# Substitutions in a minibinder against YerC/YecD

The target is the bacterial TrpR-like protein YerC/YecD.

Target sequence: MNQKLKDEATDRLFEAILSLRSVDEAYAFFEDLCTVAELKSMAQRLHVAIMLRQGSTYTDICQTTGVSTATISRVNRSLEYGADGYKLALERLQSGGHIQLAGHTGKDPLTNENH

Starting binder: SNPWALSPAEEAKLKEYMAFLKENPEYGGDLMELLMDLMEDYMEDLEEAEEEEDPEEAKEAVARKQKEMLMDTLKTFFAKARELVEAKKQQ

This is the structural model for those sequences.
């Protein structure tokens, strides 16, 4: 965890995010909080992360999303060396049926399950 | 002991990357952006290391991790760029 991000205001932001109950509520909150460009940039980075975990080639990612080589490399770096935030979120999206990750079910560690 | 010391294999890879950029200069701007992001992360990690019980040991560990991340990031960037160049040749 990045110690420079840790403070009361940042904790409060994450508590507000965790209080959201639906995609509709998330749209409302993030439309108030962010510019359209900021939100689209975040969504684009998540899309790249999903495609990387699905095993897509860099060419396919570029054609589908329009991102630069720098963006793909940043997202890949976060997947490899980050705080595991992408990995956690993608596993939960897959478990919820929102995405399907390529061929990893036989080799993936146990999904994050509380059951 | 020098966390930035390069092996012969690492030197050879850096030479390959530089040669690629000379032949494909359009990737230079993207690479510069990526390296600036890595430098910002490195400087933040060094600041955190000053707060440790043994700051010099912590800084050395940060530098070693940073070098590994840099080499892997370069590998990913150039693998991506090489893939795109090859795709253009196949069109």
């Amino acid at each position: 965890m990045n110690q420079k991000l840790k403070d009361e205001a940042t904790d409060r932001l994450f508590e507000a995010i965790l209080s959201l109950r639906s995609v509709d509520e998330a749209y409302a909150f993030f439309e108030d909080l962010c510019t359209v460009a900021e939100l689209k940039s975040m969504a684009q980075r998540l899309h790249v992360a999903i495609m990387l975990r699905q095993g897509s080639t860099y060419t396919d990612i570029c054609q589908t999303t329009g991102v630069s080589t720098a963006t793909i490399s940043r997202v890949n770096r976060s997947l490899e060396y980050g705080a595991d935030g992408y990995k956690l979120a993608l596993e939960r999206l897959q478990s919820g049926g929102h995405i399907q990750l390529a061929g990893h079910t036989g080799k993936d560690p146990l999904t994050n399950e509380n059951h | 002991s020098n966390p930035w010391a390069l092996s012969p294999a690492e030197e050879a890879k850096l030479k390959e990357y530089m040669a690629f950029l000379k032949e494909n200069p359009e990737y230079g701007g993207d690479l510069m952006e990526l390296l600036m992001d890595l430098m910002e992360d490195y400087m933040e990690d060094l600041e955190e290391a000053e707060e440790e019980e043994d700051p010099e040991e912590a800084k050395e560990a940060v530098a070693r991790k940073q070098k590994e991340m840099l080499m892997d990031t370069l590998k990913t960037f150039f693998a991506k760029a090489r893939e795109l160049v090859e795709a253009k040749k196949q069109q």

All structures here are computed, and every statement about binding comes from a prediction rather than a measurement.

## Round 1: E47→Q + E83→K

The binder's E47 in helix 2 loses its charge, and E83 in helix 3 turns positive. Neither has known contacts, because the starting design cannot be placed reliably on the target. Predicted binding is weaker, and the placement stays uncertain. The starting design remains the reference, the best so far, on which each round builds.

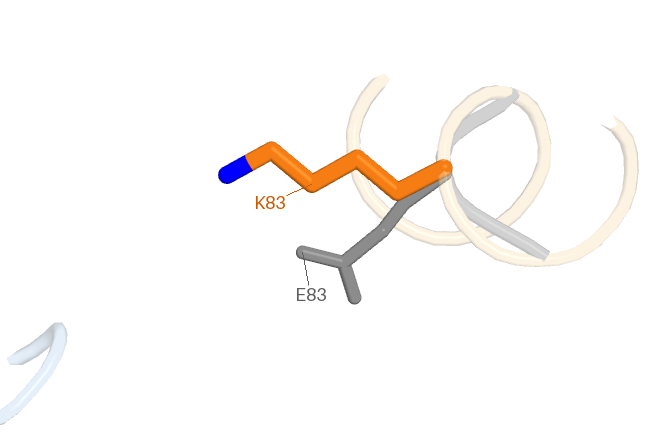
E83→K, with no target residue near enough to draw; close-ups show the old side chain in gray, the new one in orange and target residues in blue. Each close-up shows one of several predicted models, with close polar atoms joined by dashes; the text goes by what most predictions agree on, which may be fewer bonds.

## Round 2: E68→K

This substitution reverses a charge in binder helix 3, where E68 has no established partner. The variant is predicted to bind worse and is dropped. Without a dependable model of the complex, contacts cannot say why.

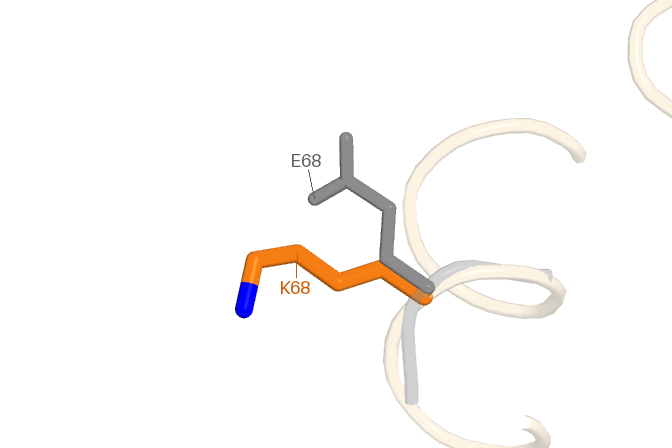
E68→K, with no target residue close enough to show.

## Round 3: L38→M + E48→D

In binder helix 2, a leucine becomes a more flexible methionine and a glutamate is shortened, both at sites with unknown contacts. Predicted binding is essentially unchanged. These conservative swaps leave the docking unresolved and are not kept.

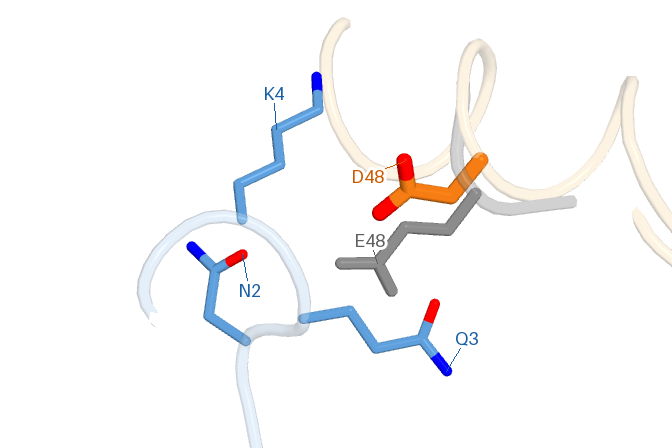
E48→D beside target N2, Q3 and K4.

## Round 4: E33→V + E68→D

Binder E33 in helix 2 becomes a nonpolar valine, while E68 becomes a shorter acid. Neither has a defined partner. The predicted effect is negative. No reliable arrangement emerges to separate the substitutions, and the reference stands.

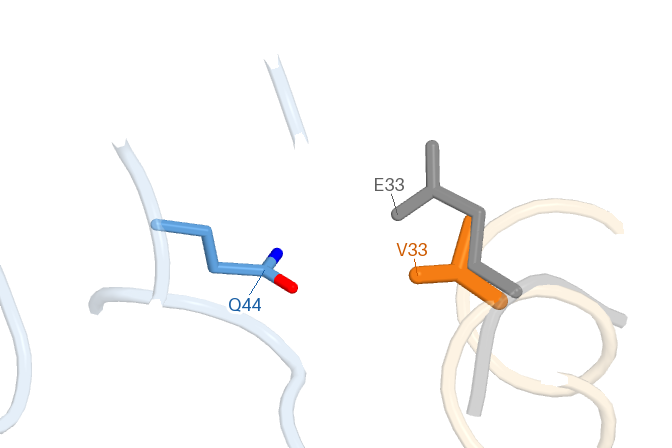
E33→V near target Q44.

## Round 5: E33→Y + E68→L

The same unplaced glutamates become an aromatic and an aliphatic residue. The pair is predicted to diminish binding and is discarded. The complex is still ill-defined, so extra hydrophobic surface here does not appear sufficient to anchor the binder.

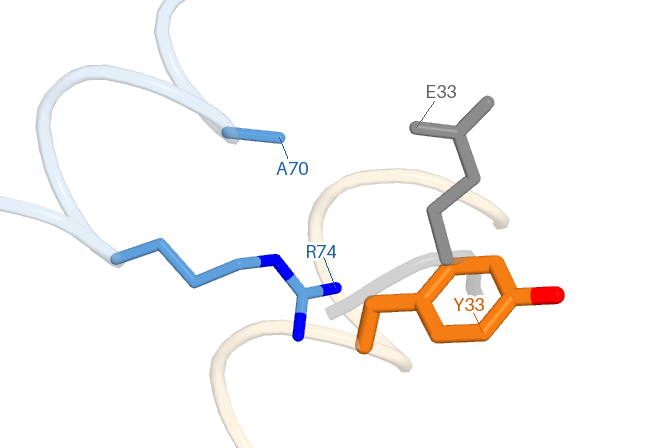
E33→Y with target A70 and R74.

## Round 6: D30→N + L34→V

Binder helix 2 loses a charge at D30 and some bulk at L34, neither with trustworthy contacts. The variant is predicted to bind worse and is set aside. Its position remains unclear, although both new residues generally favor helices less, which might contribute.

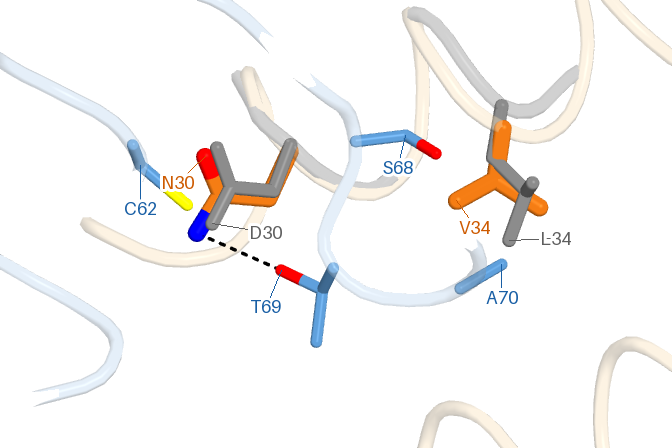
L34→V and D30→N with target C62, S68, T69 and A70.

## Round 7: M69→I

Binder M69 in helix 3, whose partners are unknown, gives way to a stiffer, branched isoleucine. Predicted binding is weaker, so methionine stays. Its flexibility may matter, but the docking is too uncertain to tell.

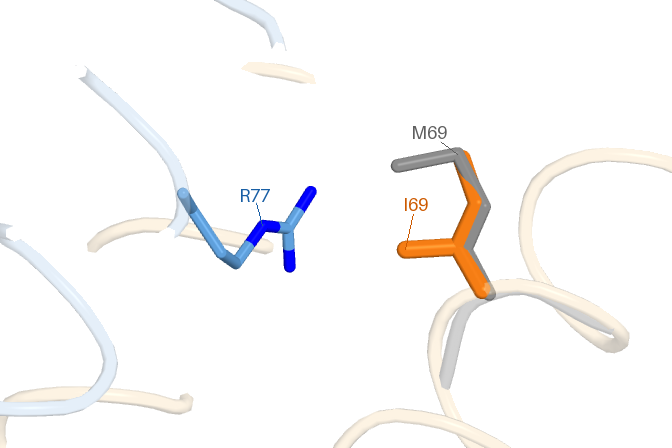
M69→I near target R77.

## Round 8: T76→W + F77→Y

Neighbors in binder helix 3, both without assigned contacts, grow larger: threonine becomes tryptophan, and phenylalanine gains a hydroxyl. The predicted effect is negative, and the reference is unchanged. Crowding is possible, though no reliable interface is available to confirm it.

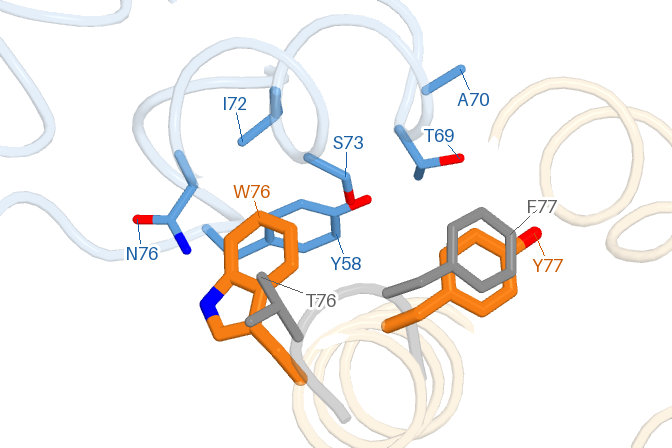
T76→W and F77→Y with target Y58, T69, A70, I72, S73 and N76.

## Round 9: D30→S + E48→Y

Uncharged, hydroxyl-bearing residues replace acids in binder helix 2 that have no known partners. This combination is predicted to diminish binding and is not retained. The binder still has no settled position, leaving the cause unexplained.

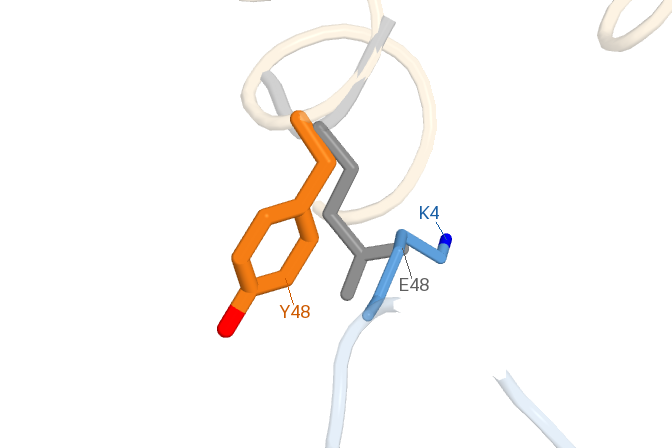
E48→Y beside target K4.

## Round 10: K80→A

Binder K80 in helix 3, likewise without defined contacts, is trimmed from a long, charged side chain to a methyl group. Predicted binding is much stronger, and the variant becomes the reference.

The complex is now modelled with confidence, with A80 nestled against target Y58 and T69. Lysine was probably too long for this spot and costly to bury. Alanine would let the helix approach closely enough for its neighbors to engage the target too.

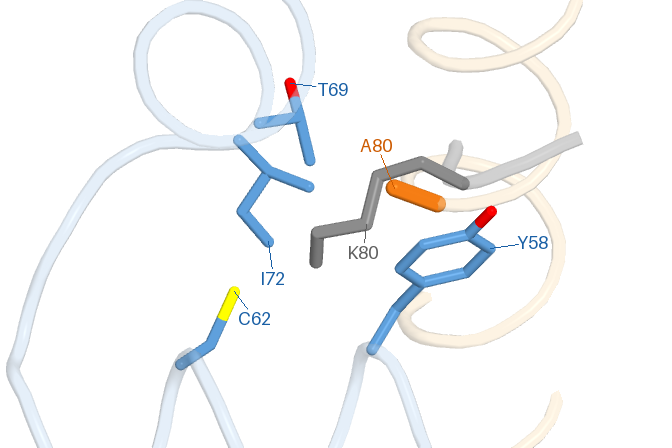
K80→A with target Y58, C62, T69 and I72.

## Round 11: F77→D + L84→V

In binder helix 3, F77 rests on target T69 and A70, and L84 on T59 and C62. They become an acid and a smaller hydrophobe, respectively. The variant is predicted to bind far worse and is dropped.

The defined interface disappears. Burying a charge in place of a ring is probably costly, and valine may not reach as far as leucine, but their shares cannot be separated.

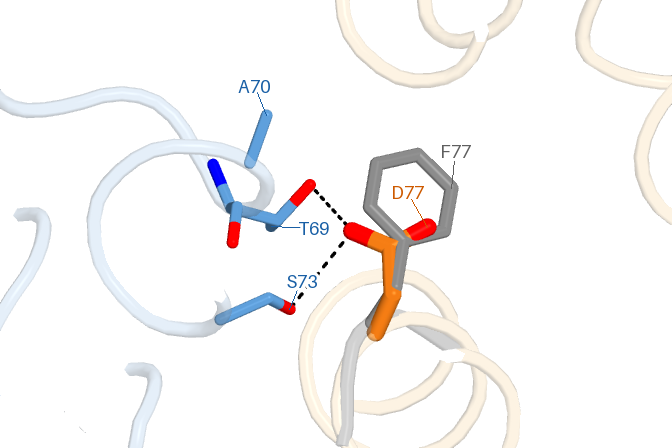
F77→D with target T69, A70 and S73.

## Round 12: E48→K + E83→T

Binder E48 only grazes target N2 and K4. Binder E83 lies against target Y58 and hydrogen-bonds to the backbone of Y58 and T59, as well as to the T59 side chain. The predicted effect of replacing both is strongly negative, so the reference holds.

The docking becomes unreliable. Threonine likely lacks the reach and charge to maintain glutamate's hydrogen bonds, though a lysine near target K4 could also hurt.

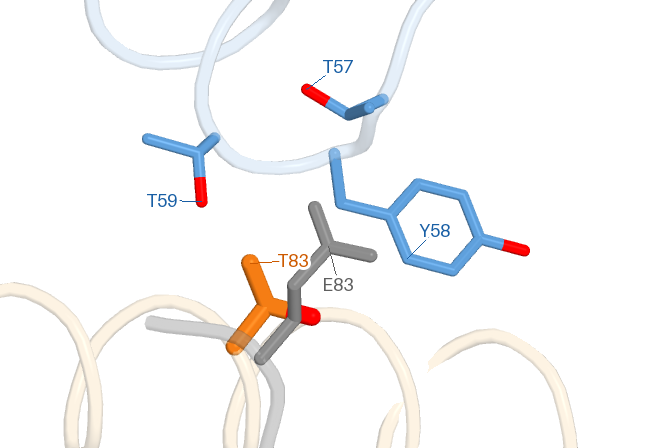
E83→T with target T57, Y58 and T59.

## Round 13: D72→F

Binder D72 in helix 3 touches and hydrogen-bonds to target Y81. Phenylalanine exchanges its carboxylate for an aromatic ring. Predicted binding is much weaker, and the variant is not adopted.

The binder loses its dependable placement. In this sequence, the ring apparently fails to make up for the lost charge and hydrogen bond.

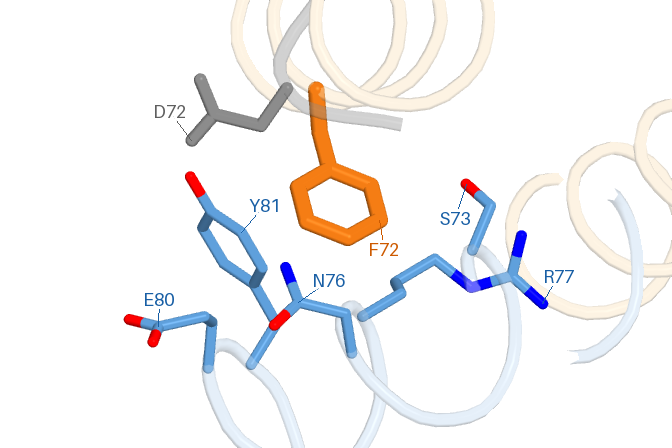
D72→F, laid onto the earlier design's pose, with target S73, N76, R77, E80 and Y81.

## Round 14: L38→Y + K65→F

Aromatic residues replace binder L38, which leans on target R77, and K65 in helix 3, which just brushes Y81. Together they are predicted to diminish binding sharply, and both are discarded.

No reliable complex remains. Tyrosine may be too bulky beside target R77, but an effect of K65→F cannot be excluded.

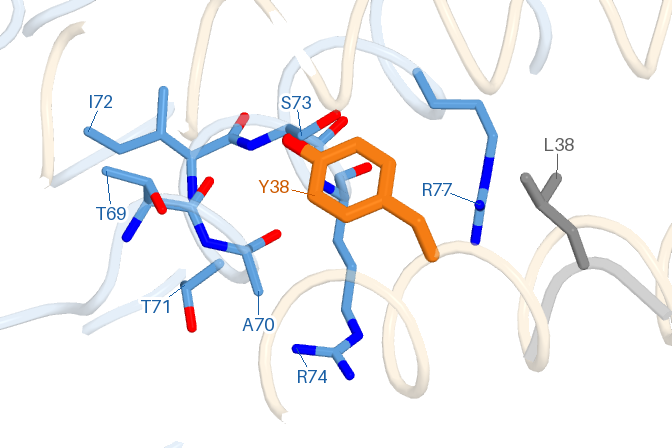
L38→Y, laid onto the earlier design's pose, near target T69 through R74 and R77.

## Round 15: T76→N + E83→S

Binder T76 sits against target Y58, S73 and N76, hydrogen-bonding to N76, while E83 holds the backbone of target Y58 and T59. With asparagine and serine in their places, the design is predicted to bind far worse. The reference stays.

The placement is again uncertain. As in round 12, a short side chain at 83 probably forfeits hydrogen bonds, though neither round isolates this. Asparagine also lacks threonine's methyl group for packing.

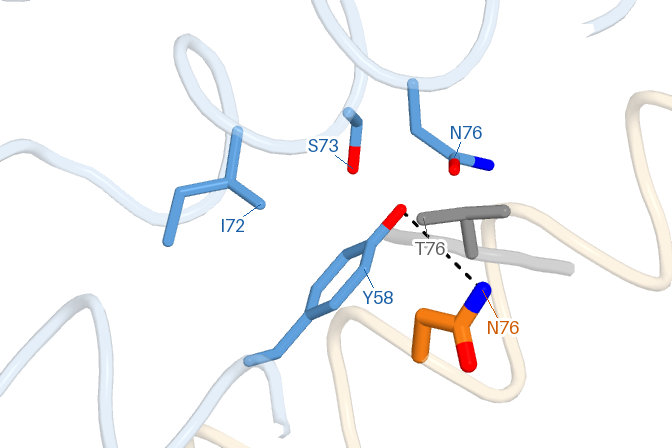
T76→N with target Y58, I72, S73 and N76.

## Round 16: D72→F + K75→A

Binder D72, hydrogen-bonded to target Y81, again becomes phenylalanine. One helical turn away, K75, which has no persistent target contact, becomes alanine. The pair is predicted to boost binding and is carried forward as the reference.

F72 now spreads across target N76, R77, E80 and Y81, and binder E68 gains a hydrogen bond to Y81. A75 makes no lasting target contact, yet it is the only difference from round 13, and contacts do not explain its effect. Perhaps lysine hinders the ring, or is unfavorable once the nearby D72 is gone. K75→A is not tested alone.

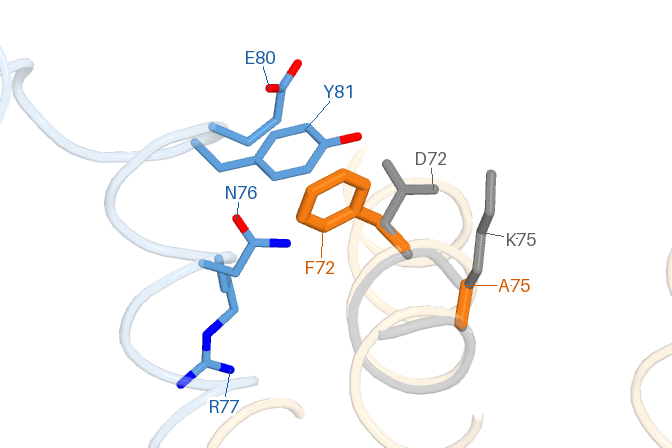
D72→F and K75→A with target N76, R77, E80 and Y81.

## Round 17: T73→L

Binder T73 in helix 3 hydrogen-bonds through its backbone to target S73. Leucine brings a larger, nonpolar side chain. The predicted effect is strongly negative, so threonine is kept.

The complex is no longer well defined. A backbone bond requires close approach, which leucine's bulk may prevent.

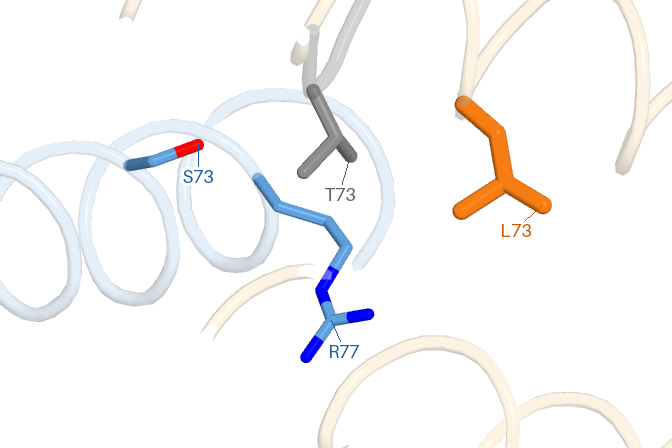
T73→L, laid onto the earlier design's pose, with target S73 and R77.

## Round 18: E68→A + F72→T

Binder E68 touches and hydrogen-bonds to target Y81, while F72 covers target N76, R77, E80 and Y81. Both are made smaller. Predicted binding is weaker, and the reference is retained.

The binder stays docked. A68 still touches Y81, T72 contacts it and supplies a hydrogen bond, and binder A79 newly meets target Y58. These apparently do not offset losing the ring's broad contact and the glutamate's bond, although neither loss is isolated.

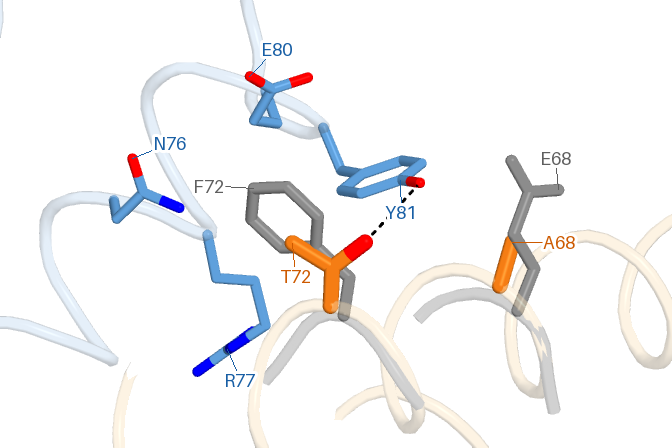
F72→T and E68→A with target N76, R77, E80 and Y81.

## What the predictions favor for this target

The best design overall comes from round 16 and carries D72→F + K75→A + K80→A. It is predicted to bind far better than the starting design.

Final binder: SNPWALSPAEEAKLKEYMAFLKENPEYGGDLMELLMDLMEDYMEDLEEAEEEEDPEEAKEAVARKQKEMLMFTLATFFAAARELVEAKKQQ

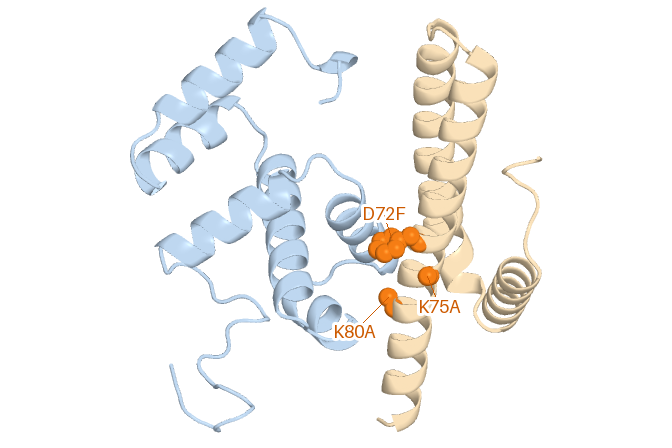
The whole final complex, with the target in pale blue, the binder in pale orange and side chains that differ from the start as orange spheres.

Binder helix 3 carries most of the modelled interface. The clearest preference is for a small residue at binder position 80, against target Y58 and T69. Around it, the predictions favor hydrophobic F77 over target T69 and A70, L84 over T59 and C62, and a long acid, E83, at the backbone of Y58 and T59. Compact binder threonines at 73 and 76 suit the close approach to target S73 and N76. Near target Y81, binder E68 supplies a hydrogen bond and M69 adds nonpolar contact, while phenylalanine at 72 is favored only alongside alanine at 75.

In binder helix 2, E33 and D37 form salt bridges with target R74. Binder Y27, L34, L38 and E44 add contact with target T69, A70, R77 and K4, respectively. These roles rest mainly on the modelled structure, since no round tests them individually.

The predictions argue against lysine at binder position 80, leucine at 73, and phenylalanine at 72 while K75 remains. With less certainty, because the substitutions come in pairs, they also disfavor a charge at 77, a shorter side chain at 83 or 84, and an aromatic ring at 38.